# Nanobody variants against D-alanine–poly(phosphoribitol) ligase subunit 2

The target was D-alanine–poly(phosphoribitol) ligase subunit 2 from Bacteroidota.

Target sequence: MEIKDFLKNEIKNLSFREVDDNESIIKSKLLDSISTVELIVAIEEYIGKKIPQHLIVEENFDTIENIVETIKKVEP

Starting nanobody, numbered sequentially along the chain: EVQLVESGGGLVQPGRSLTLSCAASGFLSGIDRVGWYRQAPGKQRELVAAINAERIKYADSVKGRFTISRDNAKNSIYLQMNSLRPEDTALYYCAALRDKPFTVYWGQGTQVTVSS

Predicted structure:
Amino acid sequence: MEIKDFLKNEIKNLSFREVDDNESIIKSKLLDSISTVELIVAIEEYIGKKIPQHLIVEENFDTIENIVETIKKVEP
Amino acid sequence: EVQLVESGGGLVQPGRSLTLSCAASGFLSGIDRVGWYRQAPGKQRELVAAINAERIKYADSVKGRFTISRDNAKNSIYLQMNSLRPEDTALYYCAALRDKPFTVYWGQGTQVTVSS
């Protein structure tokens, strides 16, 4: 399963909404604080690596595109 | 910097109870979400319970048996685990989310083993 399809599925499961790649999910409060941690954990399990703490900032997780770019920084 | 320290794990027989505690060090303004995850050997981490200002969420497998609570005066989070089953055996982690700055904190975990 491709990373963007994975992310769309997880966000749909957590929020009951389908989102576009550039739609805000955290700043918009589509995901609350419980769902946000669930998404971060799901991403770490998908990529098989912990995301370094310094990359866990709102701007890195606010859209699907932000998350994809953040994952590239974890996997050089 | 915030540190989370879990305690209360141990070896217990099926059907018994345990209370897990998570103590936070330091002053955390803006702690929005606290919760418990668990990970059994060879399995992925799974949410057990989480609480924020608006709601509580439990995994389906623990509903009616586990209760999460938060004591803001003691900077502590508790998980009351009743009617324990062998499938509850796992390393249990406390996790907290601070809103500003946006930060997720994890503890090192406490082992719970449910076995005859």
């Amino acid at each position: 399963m491709e990373i963007k399809d994975f992310l769309k599925n997880e966000i749909k499961n957590l929020s009951f909404r389908e989102v576009d790649d550039n739609e805000s999910i955290i700043k918009s409060k589509l995901l609350d604080s419980i769902s946000t941690v669930e998404l971060i954990v799901a991403i770490e399990e998908y990529i098989g690596k912990k995301i370094p703490q310094h990359l866990i900032v709102e701007e890195n997780f606010d859209t699907i595109e932000n998350i994809v770019e953040t994952i590239k920084k974890v996997e050089p | 910097e915030v540190q989370l320290v879990e305690s209360g794990g141990g070896l217990v027989q099926p059907g018994r109870s345990l209370t897990l505690s998570c103590a936070a060090s330091g002053f955390l303004s803006g702690i929005d979400r606290v919760g418990w995850y668990r990970q059994a050997p060879g399995k992925q981490r799974e949410l057990v319970a989480a609480i924020n200002a608006e709601r509580i969420k439990y995994a389906d497998s623990v509903k009616g048996r586990f209760t999460i609570s938060r004591d803001n005066a003691k900077n502590s989070i508790y998980l009351q685990m009743n009617s324990l089953r062998p499938e509850d055996t796992a390393l249990y982690y406390c996790a907290a989310l601070r809103d500003k700055p946006f930060t997720v904190y994890w503890g090192q975990g406490t082992q719970v083993t449910v076995s005859s």

All structures and outcomes here were computed rather than measured, and real binding may differ.

1. The first candidate carried Arg55Pro in the binder's CDR2, where the arginine formed a salt bridge with target Asp32, lay against target Ile34 and hydrogen-bonded to target Ser35. Predicted affinity was much lower than for the starting design. Proline made no lasting contact with the target, and the binder's contacts around target Ser33 were rearranged. The loss of a long, charged hydrogen-bond donor probably mattered, although proline may also have distorted the loop.

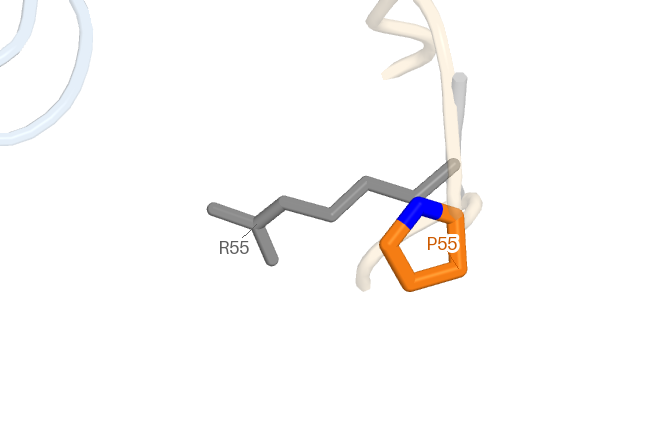
Arg55Pro with the old binder overlaid on the new pose, the old side chain in gray and the new in orange; target residues, blue in close-ups, are too distant to appear. Only one of the repeated predictions is pictured each time, with dashes for its possible hydrogen bonds; some don't hold up in repeat predictions, and the text doesn't count them.

2. This candidate combined Asn52Ser in CDR2 with Phe102Val in CDR3. The asparagine hydrogen-bonded to target Asp32 and Ser33 and touched Ile34, while the phenylalanine spanned target Ile26, Thr36, Ile40, Ile56, Val57 and Glu58. Together the swaps gave a far lower predicted affinity, and the binder could not be placed reliably. Shorter side chains may have failed to reach either patch, but their separate effects were unknown.

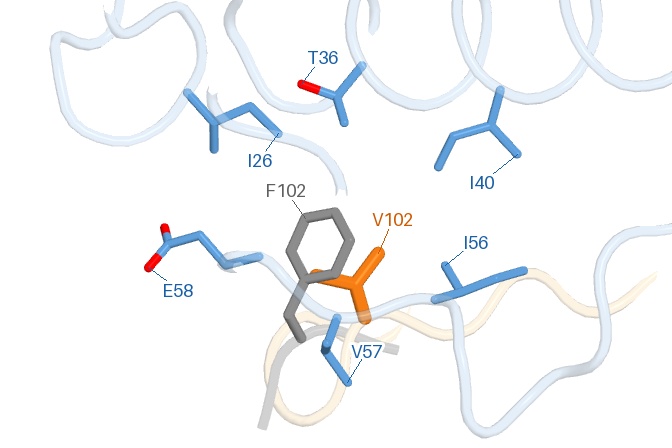
Phe102Val with target Ile26, Thr36, Ile40, Ile56, Val57 and Glu58.

3. Arg55Phe was paired with Leu97Arg in CDR3. Binder Arg55 engaged target Asp32, Ile34 and Ser35, and the leucine rested on target Ser33 and Val37. Compared with the starting design, predicted affinity was much lower. No dependable binding geometry emerged. Plausibly, the pair both removed a salt bridge and forced a charge against a partly nonpolar helix surface.

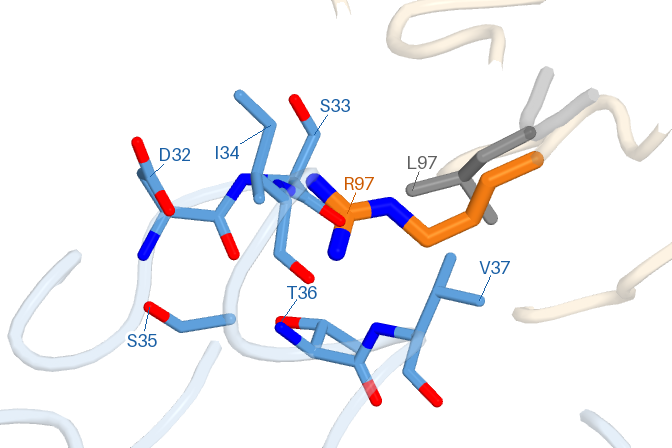
Leu97Arg, overlaid on the earlier pose, with target residues Asp32 through Val37.

4. The single swap Leu97Thr put a smaller, polar residue in place of the leucine that touched target Ser33 and Val37. Predicted affinity was lower. Threonine only grazed target Val37, which picked up contacts from binder Val104 and Trp106. Binder Arg45 lost its salt bridge to target Glu45, and binder Phe102 lost touch with target Ile26. Leucine's longer nonpolar side chain probably seated the binder better on the helix.

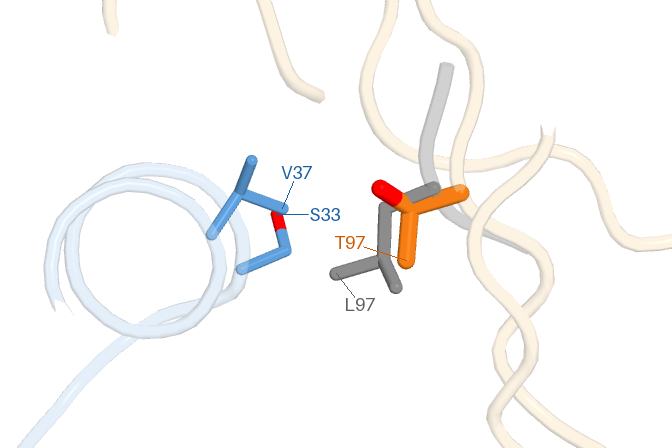
Leu97Thr beside target Ser33 and Val37.

5. Asp32His in the binder's CDR1 was tested with Phe102Val. The aspartate touched and hydrogen-bonded to target Ser33, and the phenylalanine covered the largely hydrophobic patch around target Ile40, Ile56 and Val57. The result was a far lower predicted affinity. The modelled complex was too uncertain to show new contacts, and either a lost hydrogen bond or reduced hydrophobic coverage could have contributed.

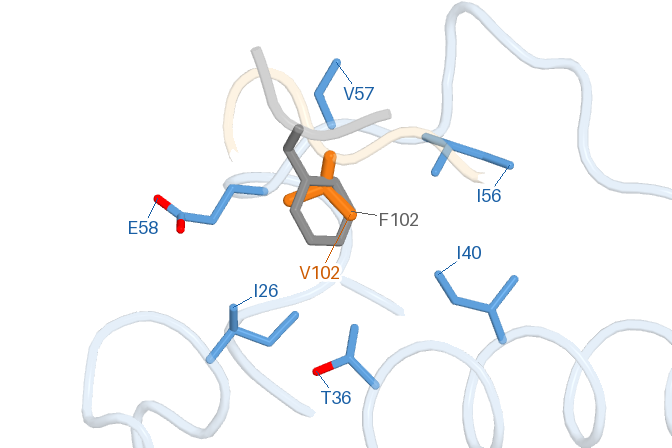
Phe102Val, superimposed on the earlier pose, with target Ile26, Thr36, Ile40, Ile56, Val57 and Glu58.

6. The next candidate carried Asp32Val and Leu97Ala. Both original residues touched target Ser33, the aspartate with a hydrogen bond, and the leucine also reached target Val37. Predicted affinity came out much lower, with no trustworthy placement of the binder. Valine's side chain cannot hydrogen-bond and alanine offers little packing surface, so the pair may have loosened the hold on this end of the helix.

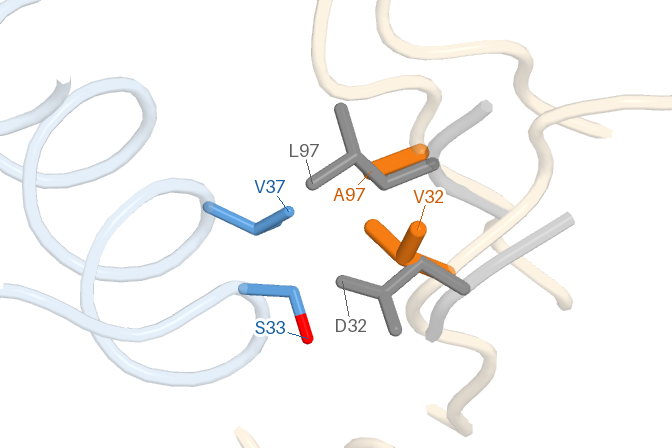
Leu97Ala and Asp32Val, overlaid on the earlier pose, with target Ser33 and Val37.

7. Ala50Val enlarged a CDR2 residue whose methyl group lay against target Ile34. This swap alone left predicted affinity far lower, and the binder's position was unresolved. In the starting design, binder Arg33, Asn52, Arg55 and Lys57 also surrounded that isoleucine, so there may have been no room for a branched side chain.

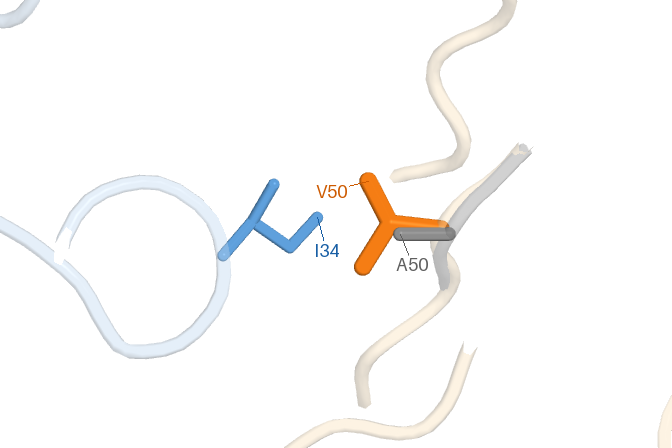
Ala50Val, placed on the earlier pose, next to target Ile34.

8. Ala50Pro and Arg55Ser changed two binder residues that touched target Ile34, with the arginine also bonding to target Asp32 and Ser35. Predicted affinity was again much lower, and no reliable complex was obtained. Proline may have disturbed the backbone, and serine could not replace the salt bridge, but the candidate did not separate these effects.

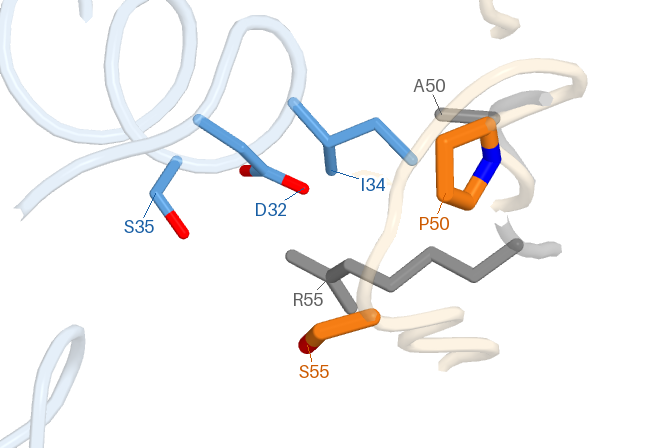
Arg55Ser and Ala50Pro, overlaid on the earlier pose, with target Asp32, Ile34 and Ser35.

9. Phe102Leu exchanged the aromatic ring that contacted target Ile26, Thr36, Ile40, Ile56, Val57 and Glu58 for an aliphatic side chain. The candidate had lower predicted affinity than the starting design. Leucine retained target Ile56, Val57 and Glu58 but no longer reached the rest of the patch. In this sequence background, the smaller footprint was the likely cost.

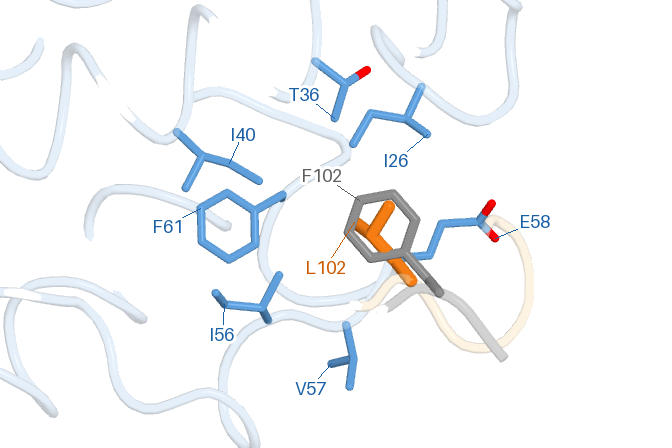
Phe102Leu among target Ile26, Thr36, Ile40, Ile56, Val57, Glu58 and Phe61.

10. Asp32Thr altered only the binder aspartate that touched and hydrogen-bonded to target Ser33. Predicted affinity was far lower, leaving the starting sequence as the best design so far. The binder's placement was too uncertain to assign contacts. Threonine can also form hydrogen bonds, so aspartate's particular shape or charge seemed to matter.

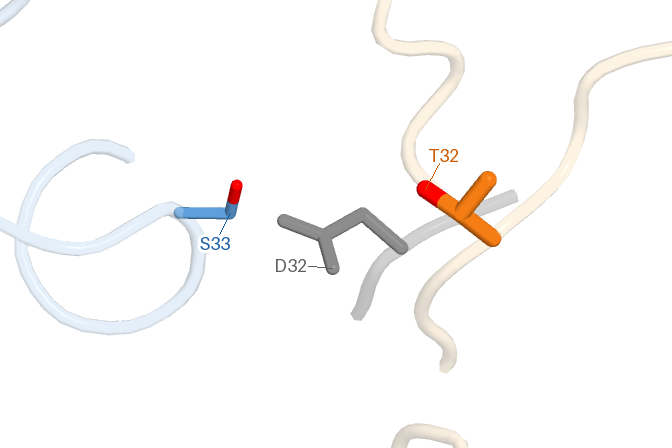
Asp32Thr in the binder, with target Ser33.

11. Arg33Phe replaced a CDR1 arginine that lay against target Ser33, Ile34 and Val37 without forming a salt bridge. Predicted affinity was higher, and this candidate became the best design so far. Phenylalanine touched the same target residues. Its ring probably suited the nonpolar isoleucine and valine better, and avoided the cost of partly burying a charge with no partner on the target.

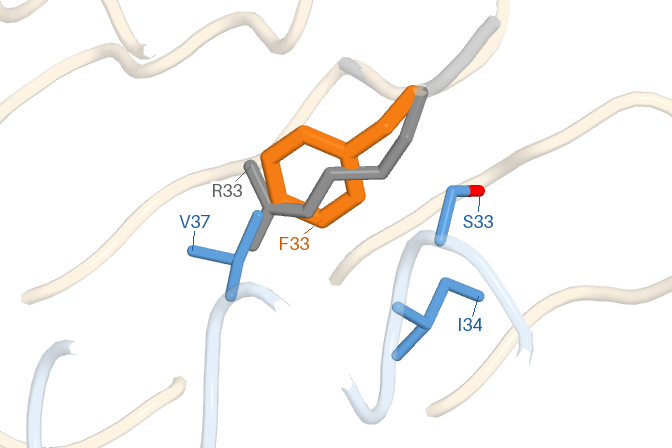
Arg33Phe against target Ser33, Ile34 and Val37.

12. With binder Phe33 retained, Phe102Leu and Thr103Ala were introduced in CDR3. The phenylalanine at position 102 covered target Ile26, Thr36, Ile40 and Ile56 through Glu58, and the threonine touched target Gln53. The pair gave higher predicted affinity than the best design so far, and both swaps were carried forward. Leucine contacted only target Ile56 and Val57, and alanine scarcely reached target Gln53. Binder Leu97 shifted from target Ser33 to Thr36, and binder Asp99 no longer sat near the like-charged target Glu58. A loop adjustment that eased this repulsion was one possible explanation. Since Phe102Leu alone had been unfavorable in candidate 9, Thr103Ala or the Phe33 background may have made the difference.

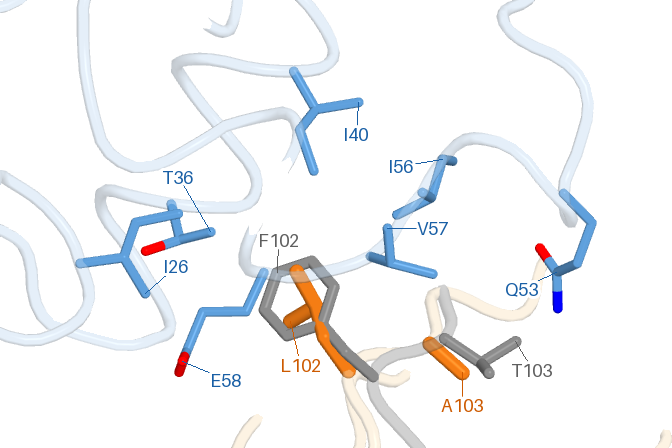
Phe102Leu and Thr103Ala with target Ile26, Thr36, Ile40, Gln53, Ile56, Val57 and Glu58.

13. Asp99Leu changed a CDR3 residue that by now had no persistent target contact. Predicted affinity was essentially unchanged, and the swap was not kept. The new leucine and binder Leu97 both touched target Ser33, and binder Leu102 reached target Glu58. Meanwhile, binder Asp32 traded its earlier hydrogen bond and packing at target Ser33 for a backbone hydrogen bond. These gains and losses may have cancelled.

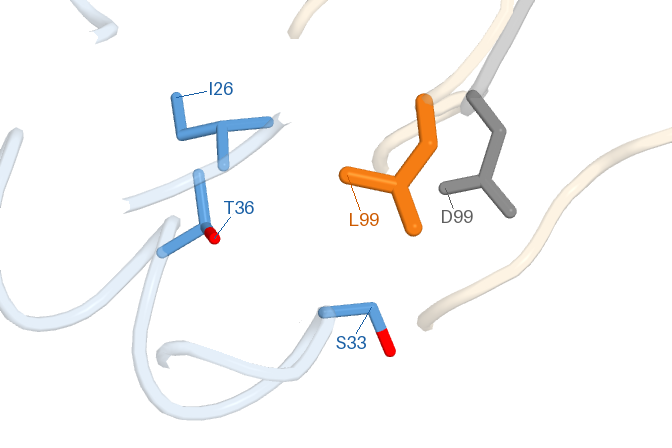
Asp99Leu with target Ile26, Ser33 and Thr36.

14. Leu102Val shortened the binder side chain resting on target Ile56 and Val57. Relative to the best design so far, predicted affinity was lower. Valine touched both residues as well as target Glu58, while binder Leu97 moved from target Thr36 back to Ser33. The contacts did not clearly explain the decline, although a side chain branching so near the backbone may have fitted less well.

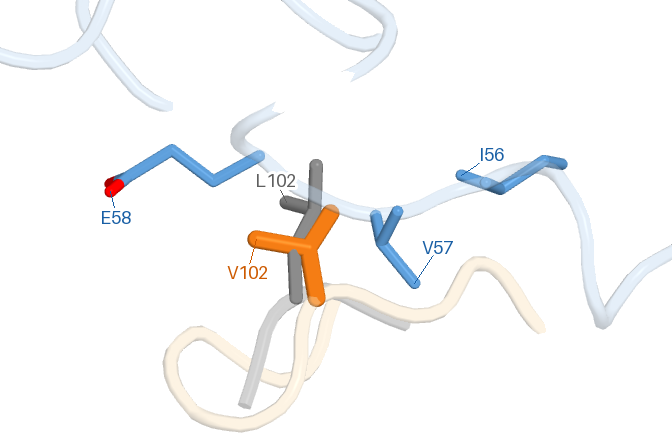
Leu102Val beside target Ile56, Val57 and Glu58.

15. Val104Thr introduced a hydroxyl at a CDR3 position linked to target Gln53 by a backbone hydrogen bond. Predicted affinity stayed about the same, so valine remained. Threonine preserved that bond and added another to target Gln53, and binder Leu97 regained contact with target Ser33. The new hydrogen bond may only have repaid the cost of taking the polar groups out of water.

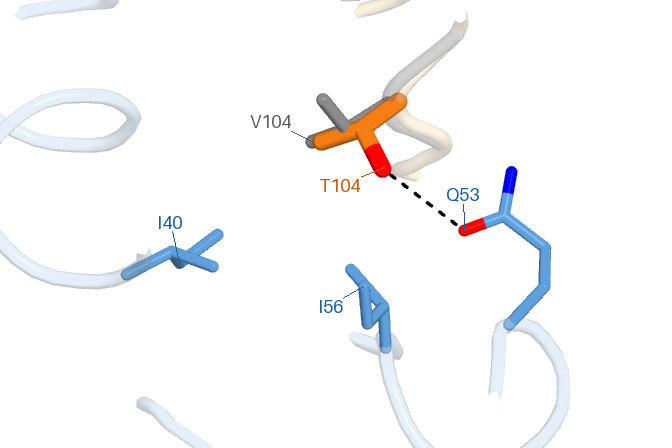
Val104Thr with target Ile40, Gln53 and Ile56.

16. Lys57Tyr in CDR2 was combined with Val104Leu. The lysine touched target Ile34 and formed a salt bridge with target Glu38, while the valine had its backbone hydrogen bond to target Gln53. Predicted affinity was higher, and both swaps were kept. Leucine maintained the backbone bond and reached target Val37, Ile40 and Ile56, although binder Leu102 lost contact with that last residue. Tyrosine only brushed target Ile34, and target Glu38, now without the salt bridge, gained a hydrogen bond from binder Tyr37. Binder Leu97 also picked up target Ser33, and binder Tyr105 met target Gln53. The added hydrophobic packing at position 104 was a plausible source of the gain, but neither swap was tested alone.

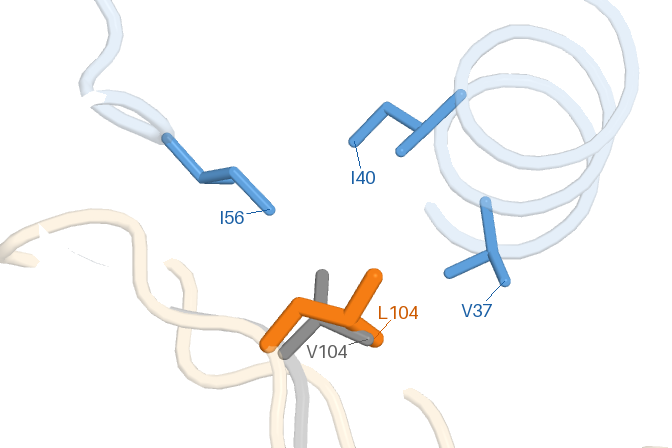
Val104Leu with target Val37, Ile40 and Ile56.

Candidate 16 was the best design overall. It carried Arg33Phe, Lys57Tyr, Phe102Leu, Thr103Ala and Val104Leu. Its interface was modelled with confidence, and its predicted affinity was much higher than that of the starting design.

Final sequence: EVQLVESGGGLVQPGRSLTLSCAASGFLSGIDFVGWYRQAPGKQRELVAAINAERIYYADSVKGRFTISRDNAKNSIYLQMNSLRPEDTALYYCAALRDKPLALYWGQGTQVTVSS

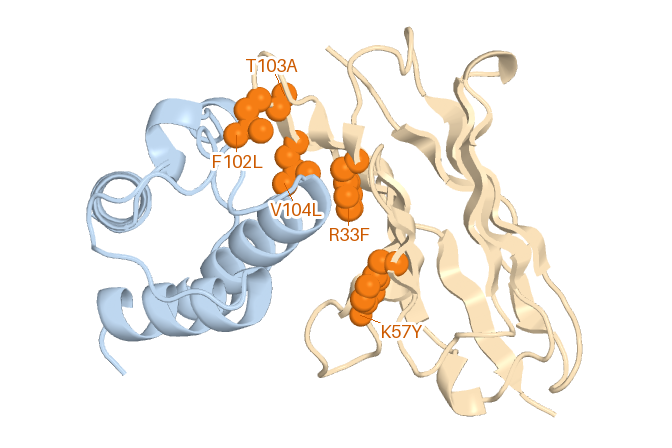
The whole final complex, with the target in pale blue, the binder in pale orange and the side chains that differ from the start as orange spheres.

The predictions favored a binder that covered the target's exposed helical residues Ile34, Val37 and Ile40, and the adjoining Ile56 and Val57, with nonpolar side chains. That meant phenylalanine at binder position 33, a small alanine at 50 and leucine at 97, with leucine at 104 favored in combination with Tyr57. Position 102 suited a sizeable hydrophobic residue: phenylalanine in the starting background, or leucine alongside Phe33 and Ala103.

At the start of the target helix, the favored designs kept polar contacts from binder Asp32 and Asn52 to target Ser33, and from binder Arg55 to target Asp32 and Ser35. The binder's framework also contributed, though it was never varied. Its Tyr37 and Trp106 lay against target Val41, its Leu47 touched target Glu38, and its Arg45 paired with target Glu44 and Glu45.

In the binder, the predictions argued against threonine at 32 or 97, valine at 50 or 102, and proline at 55, and every candidate that lost Arg55 fared much worse. Adding leucine at 99 or a hydroxyl at 104 created contacts without raising predicted affinity.